# Refining a nanobody against a SufE family protein

The starting design is a 117-residue nanobody that sits against a largely helical, glutamate-rich face of an archaeal SufE family protein, mainly through its CDR2 and CDR3 loops.

Target sequence: MALSYLKEMQEALIGLEPREMLGELIEIGKGLSQLPEELCSDDNRVSGCVSEVHIIAHLDRHGNIIYEGRADSLIVRGYLAILITALSGMKPQEIVQHAEKEVMRFTSETNITVSMIQSRANAFSNVFKKMIKLAGAL

Starting nanobody: DVQLVESGGGVVQPGGSLRLSCVASGYPFSKILFGWYRQAPGKEREKVAHISRLSTTNYADSAKGRFTISRDESKNTVYLQMNSLRPEDTAAYYCRAMVLSRQKLYWGQGTLVTVSS

A model of the two together, with the target as the first chain:
């Protein structure tokens, strides 16, 4: 289950000071292979985000979800990249039924949003909500 | 890919000390987060300590006050200094590297620590 990655990421990030947490999110975001701009549309844009974020989902030949995305903000991109890695490879039903609990635990245990401005916290929440909605439609 | 080589395990008496070493190669050392994990026979692998790229540390409750994780950039080496060892510290100890930009984990082969009288 790809959710085991989220636990490993939680253990790596727990206890970081807010400034260092932002730095790690930036490093993670730099590593995201981003959805090409020509595939970005209003239909796959995440609503409620101050910065531009796009997410798509599809199934691989085994019925496992594959997410792809793009984010203008490196910090939001880092969070998006964590979720893409954690949730890709799962069955859509597993995501709809189980992902919220695990992602909320990750967020609370790492305090990843504690010192962030509200627009970033809103963006993190809306990215996750979009990913759940996409899984539900598959 | 990151390659990790642990050393420093052995047999010690209760109350003794050991220092484990983990030499990393195959990726810029300064970009790697490290951890030490252990697995006793019949138990699940558990975290002992983590160290970030900027040397921020985090310890399991069982290790606090007795164990110290550190990193030496000049030797590409991560250490676990283990003091006041107890029989329940007996386990195989594993170095773990995490490369956040790749979102990948790498494990060493382990080094055995036995604490017995």
């Amino acid at each position: 289950m790809a959710l085991s990655y989220l636990k490993e990421m939680q253990e790596a990030l727990i206890g970081l000071e807010p400034r260092e947490m932002l730095g790690e999110l930036i490093e993670i975001g730099k590593g995201l292979s981003q959805l090409p701009e020509e595939l970005c549309s209003d239909d796959n844009r995440v609503s409620g985000c101050v910065s531009e974020v796009h997410i798509i989902a599809h199934l691989d030949r085994h019925g496992n979800i594959i997410y792809e995305g793009r984010a203008d903000s490196l910090i939001v991109r880092g969070y998006l990249a964590i979720l893409i890695t954690a949730l890709s490879g799962m069955k859509p039903q597993e995501i709809v039924q189980h992902a919220e609990k695990e992602v909320m635990r990750f967020t609370s245990e790492t305090n990843i949003t504690v010192s962030m401005i509200q627009s970033r916290a809103n963006a993190f929440s809306n990215v996750f909500k979009k990913m759940i909605k996409l899984a539900g439609a598959l | 890919d990151v390659q990790l080589v642990e050393s420093g395990g052995g047999v010690v008496q209760p109350g003794g000390s050991l220092r484990l070493s983990c030499v990393a190669s195959g990726y810029p050392f300064s970009k790697i987060l490290f951890g030490w994990y252990r697995q006793a026979p019949g138990k699940e692998r558990e975290k002992v300590a983590h160290i970030s790229r900027l040397s921020t540390t985090n310890y399991a409750d069982s290790a606090k006050g007795r164990f110290t994780i550190s990193r030496d950039e000049s030797k590409n080496t991560v250490y676990l200094q283990m003091n006041s060892l107890r029989p329940e510290d007996t386990a195989a100890y594993y170095c773990r590297a995490m490369v956040l930009s790749r979102q990948k984990l790498y494990w060493g082969q382990g080094t055995l620590v036995t604490v017995s009288s």

Numbering runs sequentially along each chain, not by an antibody scheme. In CDR2, Ser52, Leu54 and Thr56 gather around target Glu20, Arg53 forms a salt bridge with target Glu24, and Asn58 rests on target Ile14. Binder His50 and framework Tyr37 hydrogen-bond to target Glu11. In CDR3, Arg96, Met98 and Leu105 meet target Glu8, while Leu100 and Gln103 reach a less polar patch around target Tyr5, Met9 and Ile28.

All structures here, and all verdicts on whether binding improves, weakens or holds, are computed rather than measured.

## Ser101Tyr

What happens when a small CDR3 serine becomes a tyrosine? The mutant is predicted to bind better and becomes the best design so far. Serine only grazes target Glu27, Ile28 and Gly31, whereas tyrosine lies against Glu27, Lys30 and Gly31. Glycine leaves the helix surface exposed, which probably suits a broad ring.

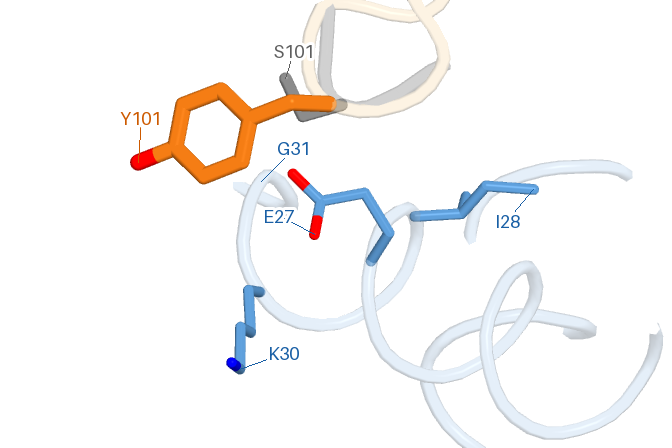
Ser101Tyr beside target Glu27, Ile28, Lys30 and Gly31, with the old side chain gray, the new one orange and target residues blue. In every panel, a dashed line is a polar contact in that particular model; some don't hold up in repeat predictions, and the text doesn't count them.

## Leu54Ile

Does exchanging a CDR2 leucine for its isomer matter? This mutant ranks far worse, so leucine stays. Both side chains touch target Glu20, but binder Tyr37 loses its hydrogen bond to target Glu11, and binder His50 lets go of target Ala12. Branching nearer the backbone may shift the loop, though the local contact does not explain so large a drop.

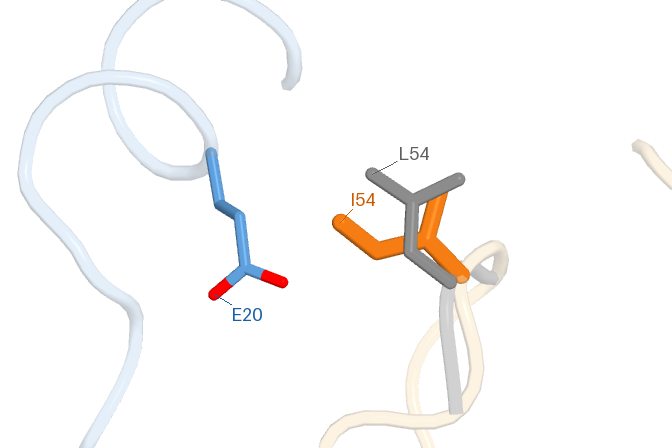
Leu54Ile next to target Glu20.

## Leu54Val/Thr56Gly

How does CDR2 respond to smaller residues, valine at 54 and glycine at 56? The pair is expected to hurt greatly and is dropped. No reliable arrangement of the complex emerges, so the new contacts are unknown. Glycine cannot supply the side chain that touches target Leu16 and hydrogen-bonds to Glu20, but either substitution could be responsible.

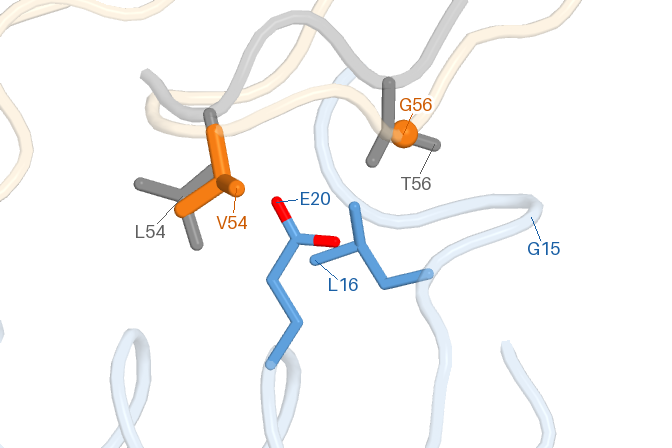
Leu54Val/Thr56Gly with target Gly15, Leu16 and Glu20.

## Asn58Tyr

What does a tyrosine do at CDR2 position 58? It ranks lower than the best design so far. Like asparagine, it leans on target Ile14. Binder Lys47 and His50 find new hydrogen bonds to the target backbone, but His50 loses its bond to target Ala12, and binder Tyr37 its bond to target Glu8. The ring seems to rearrange its neighbors without gaining a partner itself.

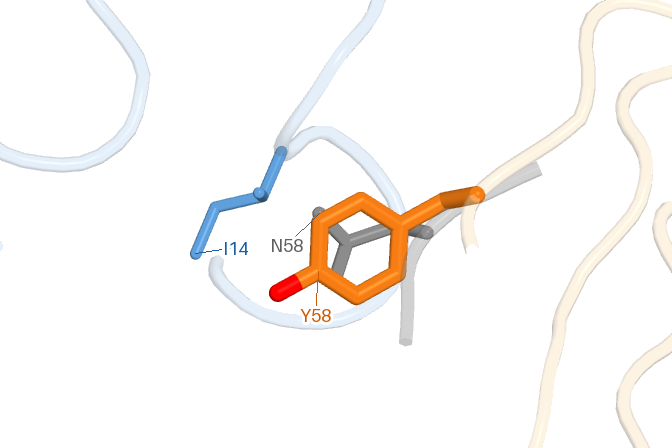
Asn58Tyr beside target Ile14.

## Gln103Met

Can methionine stand in for this CDR3 glutamine? The mutant is predicted to bind worse, and glutamine remains. Methionine still fits against target Tyr5, Ile28 and Ala81 and touches Thr85, but the hydrogen bonds to Tyr5, Thr85 and the Ala81 backbone disappear. Although partly hydrophobic, this site appears to favor an amide that satisfies its polar groups.

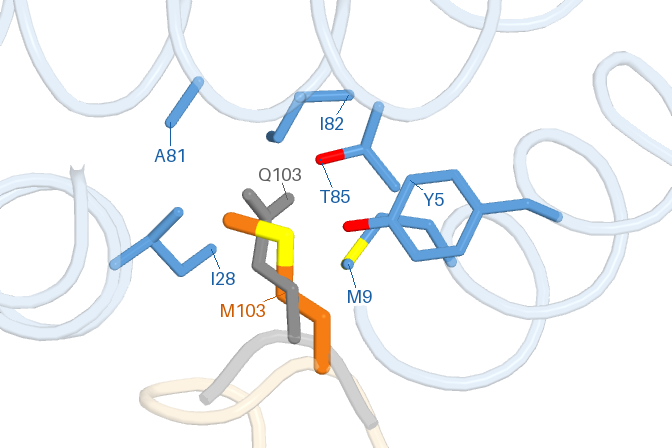
Gln103Met among target Tyr5, Ile28, Ala81 and Thr85.

## Leu54Met/Thr56Ser

What if CDR2 takes methionine at 54 and serine at 56? The pair ranks far lower and is set aside. Methionine still touches target Glu20 and serine still hydrogen-bonds to it, but the contact with target Leu16 goes, plausibly with threonine's methyl group. Bonds from binder Tyr37 and His50 to target Glu11 and Ala12 also vanish. Neither substitution can be blamed alone.

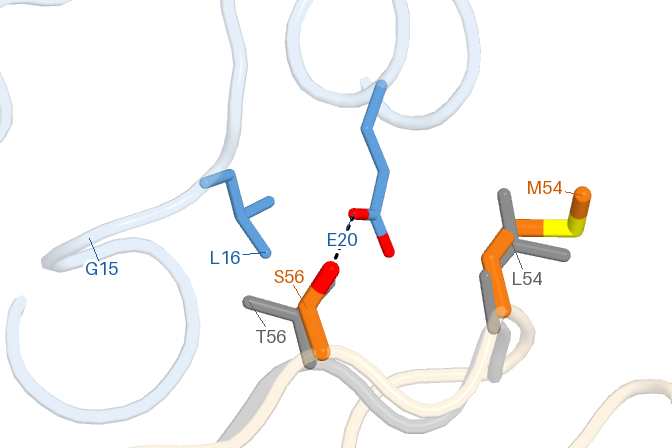
Leu54Met/Thr56Ser near target Gly15, Leu16 and Glu20.

## Leu54Arg

How does a charged arginine fare at position 54? It is expected to help, and it joins Tyr101 in the best design so far. Arginine lies against target Glu20 as leucine did, with no new salt bridge, so contacts alone do not explain the gain. A reasonable inference is that positive charge suits this acidic surface better than a hydrocarbon does.

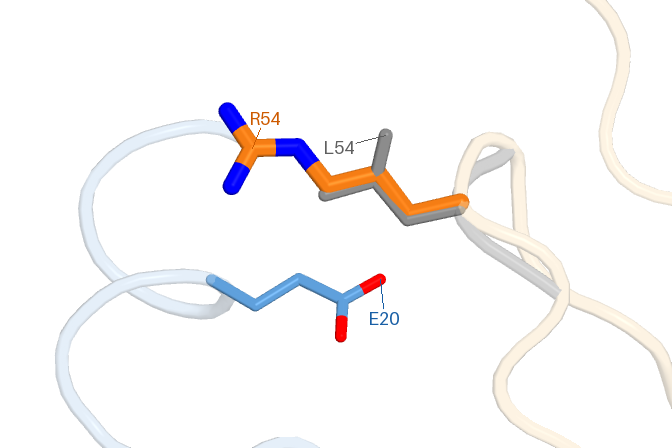
Leu54Arg alongside target Glu20.

## Tyr101Leu/Gln103Thr

What follows from placing leucine at 101 and threonine at 103 in CDR3? The mutant ranks worse, and neither substitution is kept. Leu101 trades target Glu27 and Lys30 for Ile28 and Ala81, and its backbone hydrogen-bonds to target Tyr5. The shorter Thr103 touches only Tyr5 and makes none of glutamine's hydrogen bonds. The loop apparently resettles without recovering what it gives up.

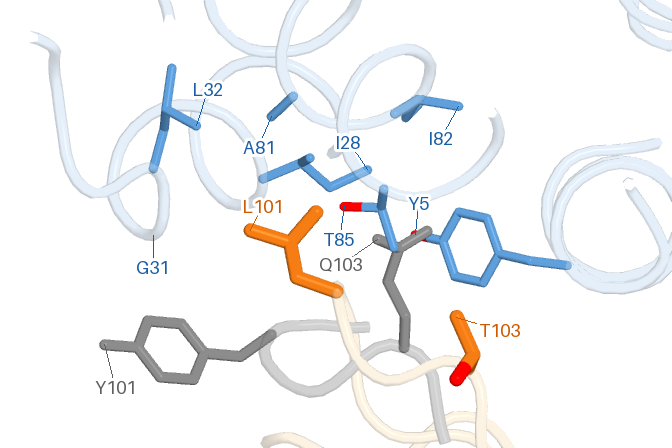
Tyr101Leu/Gln103Thr near target Tyr5, Ile28, Gly31 and Ala81, with the old binder laid onto the new pose.

## Asn58Tyr with Arg54 present

Does tyrosine at 58 behave differently now that the binder carries Arg54? Again it is predicted to bind worse, so asparagine stays. The ring still meets only target Ile14. Binder His50 exchanges its contact with target Ala12 for Ile14, and binder Thr56 comes away from target Leu16. As before, the added bulk may disturb how CDR2 sits.

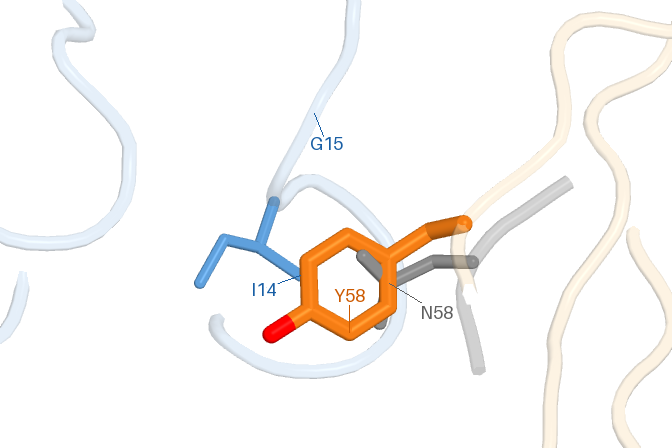
Asn58Tyr with target Ile14 and Gly15.

## Gln103His

Can histidine, another polar residue, take glutamine's place at 103? The substitution is expected to hurt badly and is rejected. Histidine keeps the hydrogen bond to target Tyr5, but loses those to Thr85 and the Ala81 backbone and no longer reaches Ile28. Polarity alone seems insufficient, perhaps because a rigid ring cannot position its donors and acceptors as glutamine does.

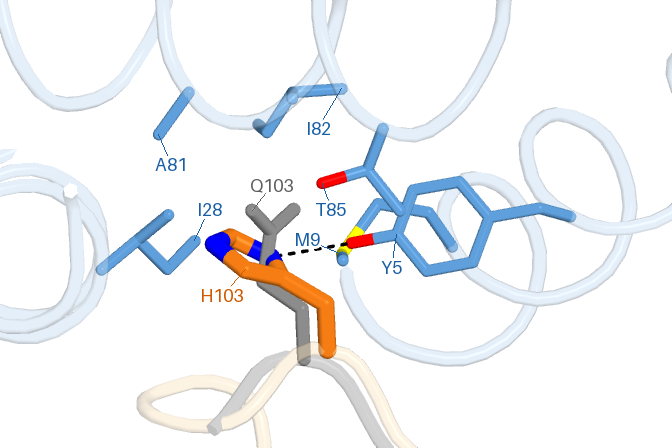
Gln103His amid target Tyr5, Ile28, Ala81 and Thr85.

## Ser52Lys/Leu100Glu

What comes of adding a lysine to CDR2 and a glutamate to CDR3? The mutant ranks far worse and is discarded. Its placement on the target is too uncertain to read contacts from. Lysine replaces a small hydrogen-bond partner of target Glu20 and may crowd the site. Glutamate replaces a leucine nestled against target Met9, Glu24 and Ile28, and may be repelled. Either could account for the result.

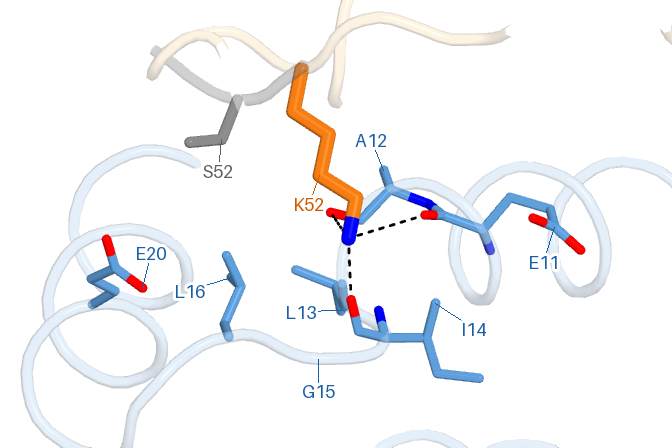
The Ser52Lys substitution with target Glu11, Ala12, Leu16 and Glu20.

## Tyr101Ser/Gln103Leu

How does restoring serine at 101 combine with leucine at 103? Predicted binding is far worse, so the best design so far stands. Serine merely brushes target Glu27 and Gly31. Leucine touches target Tyr5, Ile28 and Thr85, but its side chain cannot hydrogen-bond. Both losses probably contribute, in unknown proportions.

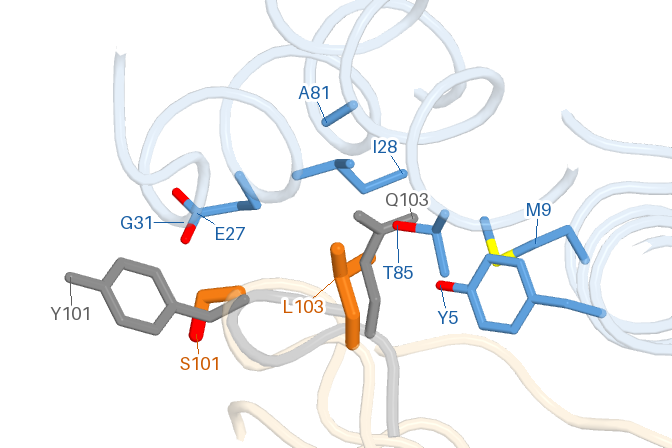
Tyr101Ser/Gln103Leu beside target Tyr5, Glu27, Ile28, Gly31 and Thr85.

## Leu105Phe

What does an aromatic ring do at CDR3 position 105? The mutant ranks about the same and is not adopted. Leucine touches only target Glu8, while phenylalanine spans Tyr5, Glu8 and Met9. However, binder Lys47, His50 and Thr56 lose close contact with target Glu11, Ala12 and Leu16, respectively, which may offset the wider coverage.

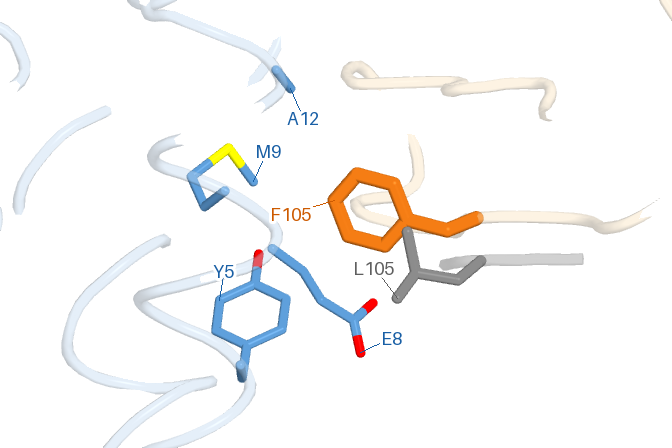
Leu105Phe near target Tyr5, Glu8, Met9 and Ala12.

## Arg54Lys

Does it matter whether position 54 holds arginine or lysine? Predicted binding is essentially unchanged, and arginine is retained. Lysine rests against target Glu20 as arginine does, supporting the idea that the positive charge counts for more than the group carrying it.

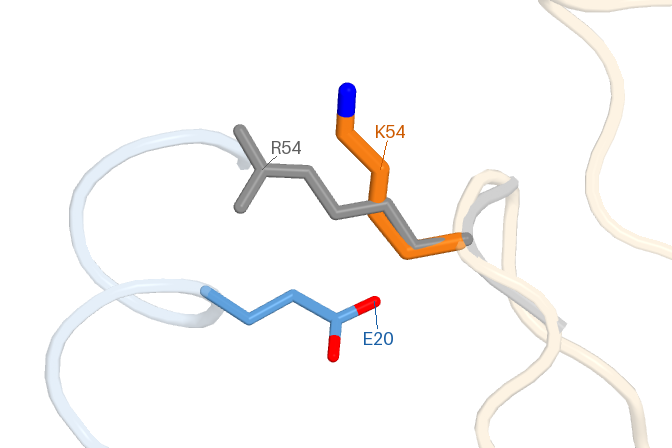
Arg54Lys next to target Glu20.

## Met98Leu/Leu105Phe

What if phenylalanine at 105 arrives together with leucine at 98? The pair is predicted to stabilize the complex, and both enter the best design so far. Met98 touches target Glu8, Met9 and Ala12, whereas Leu98 meets only Met9, with Phe105 covering target Tyr5, Glu8 and Met9. The gain comes despite losing the salt bridge from binder Arg96 to target Glu8.

Since Leu105Phe alone makes little difference, Met98Leu appears to matter. It may leave room for the ring or help independently, but it is not tested alone.

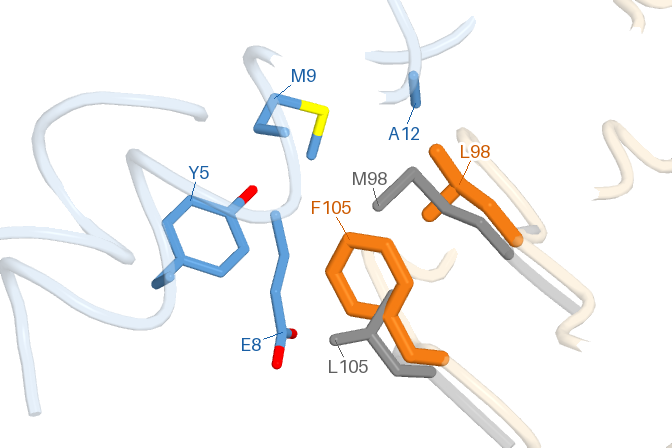
Met98Leu/Leu105Phe with target Tyr5, Glu8, Met9 and Ala12.

## Tyr101Ala

How does trimming position 101 to alanine affect this design? The mutant ranks lower, so tyrosine stays. The ring lies over target Lys30 and Gly31, while alanine only skims Glu27 and Gly31. Binder Arg53 also loses its salt bridge to target Glu27. Like serine, alanine seems too small to cover this stretch of helix.

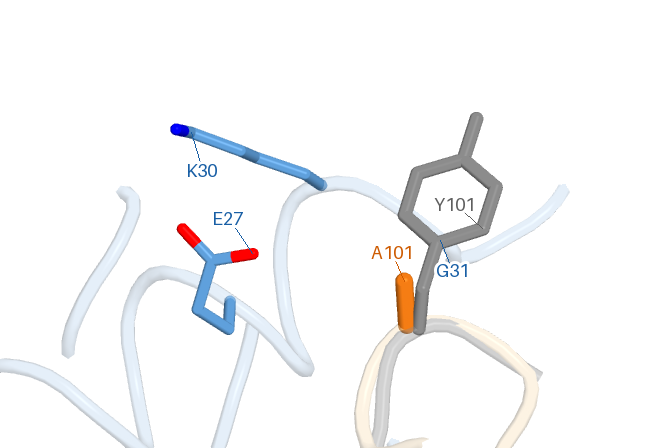
Tyr101Ala beside target Glu27, Lys30 and Gly31.

## The resulting design and what the target favors

The best design overall carries Leu54Arg/Met98Leu/Ser101Tyr/Leu105Phe. It ranks far higher than the start, and its interface is predicted with confidence.

Final nanobody: DVQLVESGGGVVQPGGSLRLSCVASGYPFSKILFGWYRQAPGKEREKVAHISRRSTTNYADSAKGRFTISRDESKNTVYLQMNSLRPEDTAAYYCRALVLYRQKFYWGQGTLVTVSS

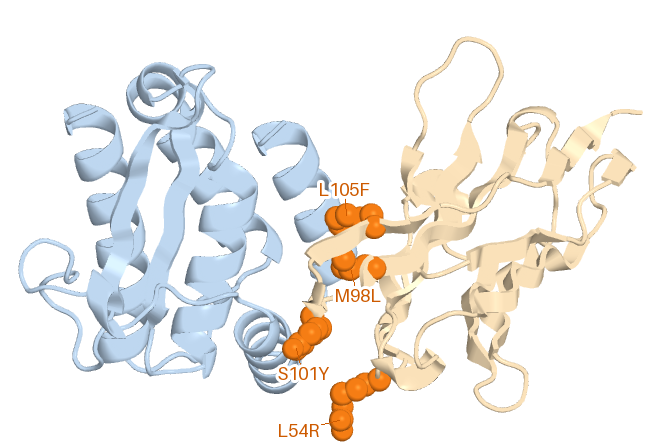
The whole final complex, with the target pale blue, the binder pale orange and side chains that differ from the start as orange spheres.

In CDR2, the predictions favor positive charge facing the target's glutamates: arginine or lysine at 54 beside Glu20, with Arg53 pairing with target Glu24 and Glu27. The small hydroxyl-bearing Ser52 and Thr56 hydrogen-bond to target Glu20, though neither is varied alone. Binder Tyr37, Lys47 and His50 hold target Glu11 and Ala12, and asparagine is preferred to tyrosine at 58.

In CDR3, they favor glutamine at 103, which bonds to target Tyr5, Thr85 and the Ala81 backbone, and tyrosine at 101, over target Lys30 and Gly31. Hydrophobic Leu98, Leu100 and Phe105 together cover the surface around target Tyr5, Met9 and Ile28.

The predictions argue against isoleucine at 54, small residues at 101 and every tested replacement of Gln103. On the weaker evidence of paired substitutions, they also discourage shrinking Thr56 or combining lysine at 52 with glutamate at 100.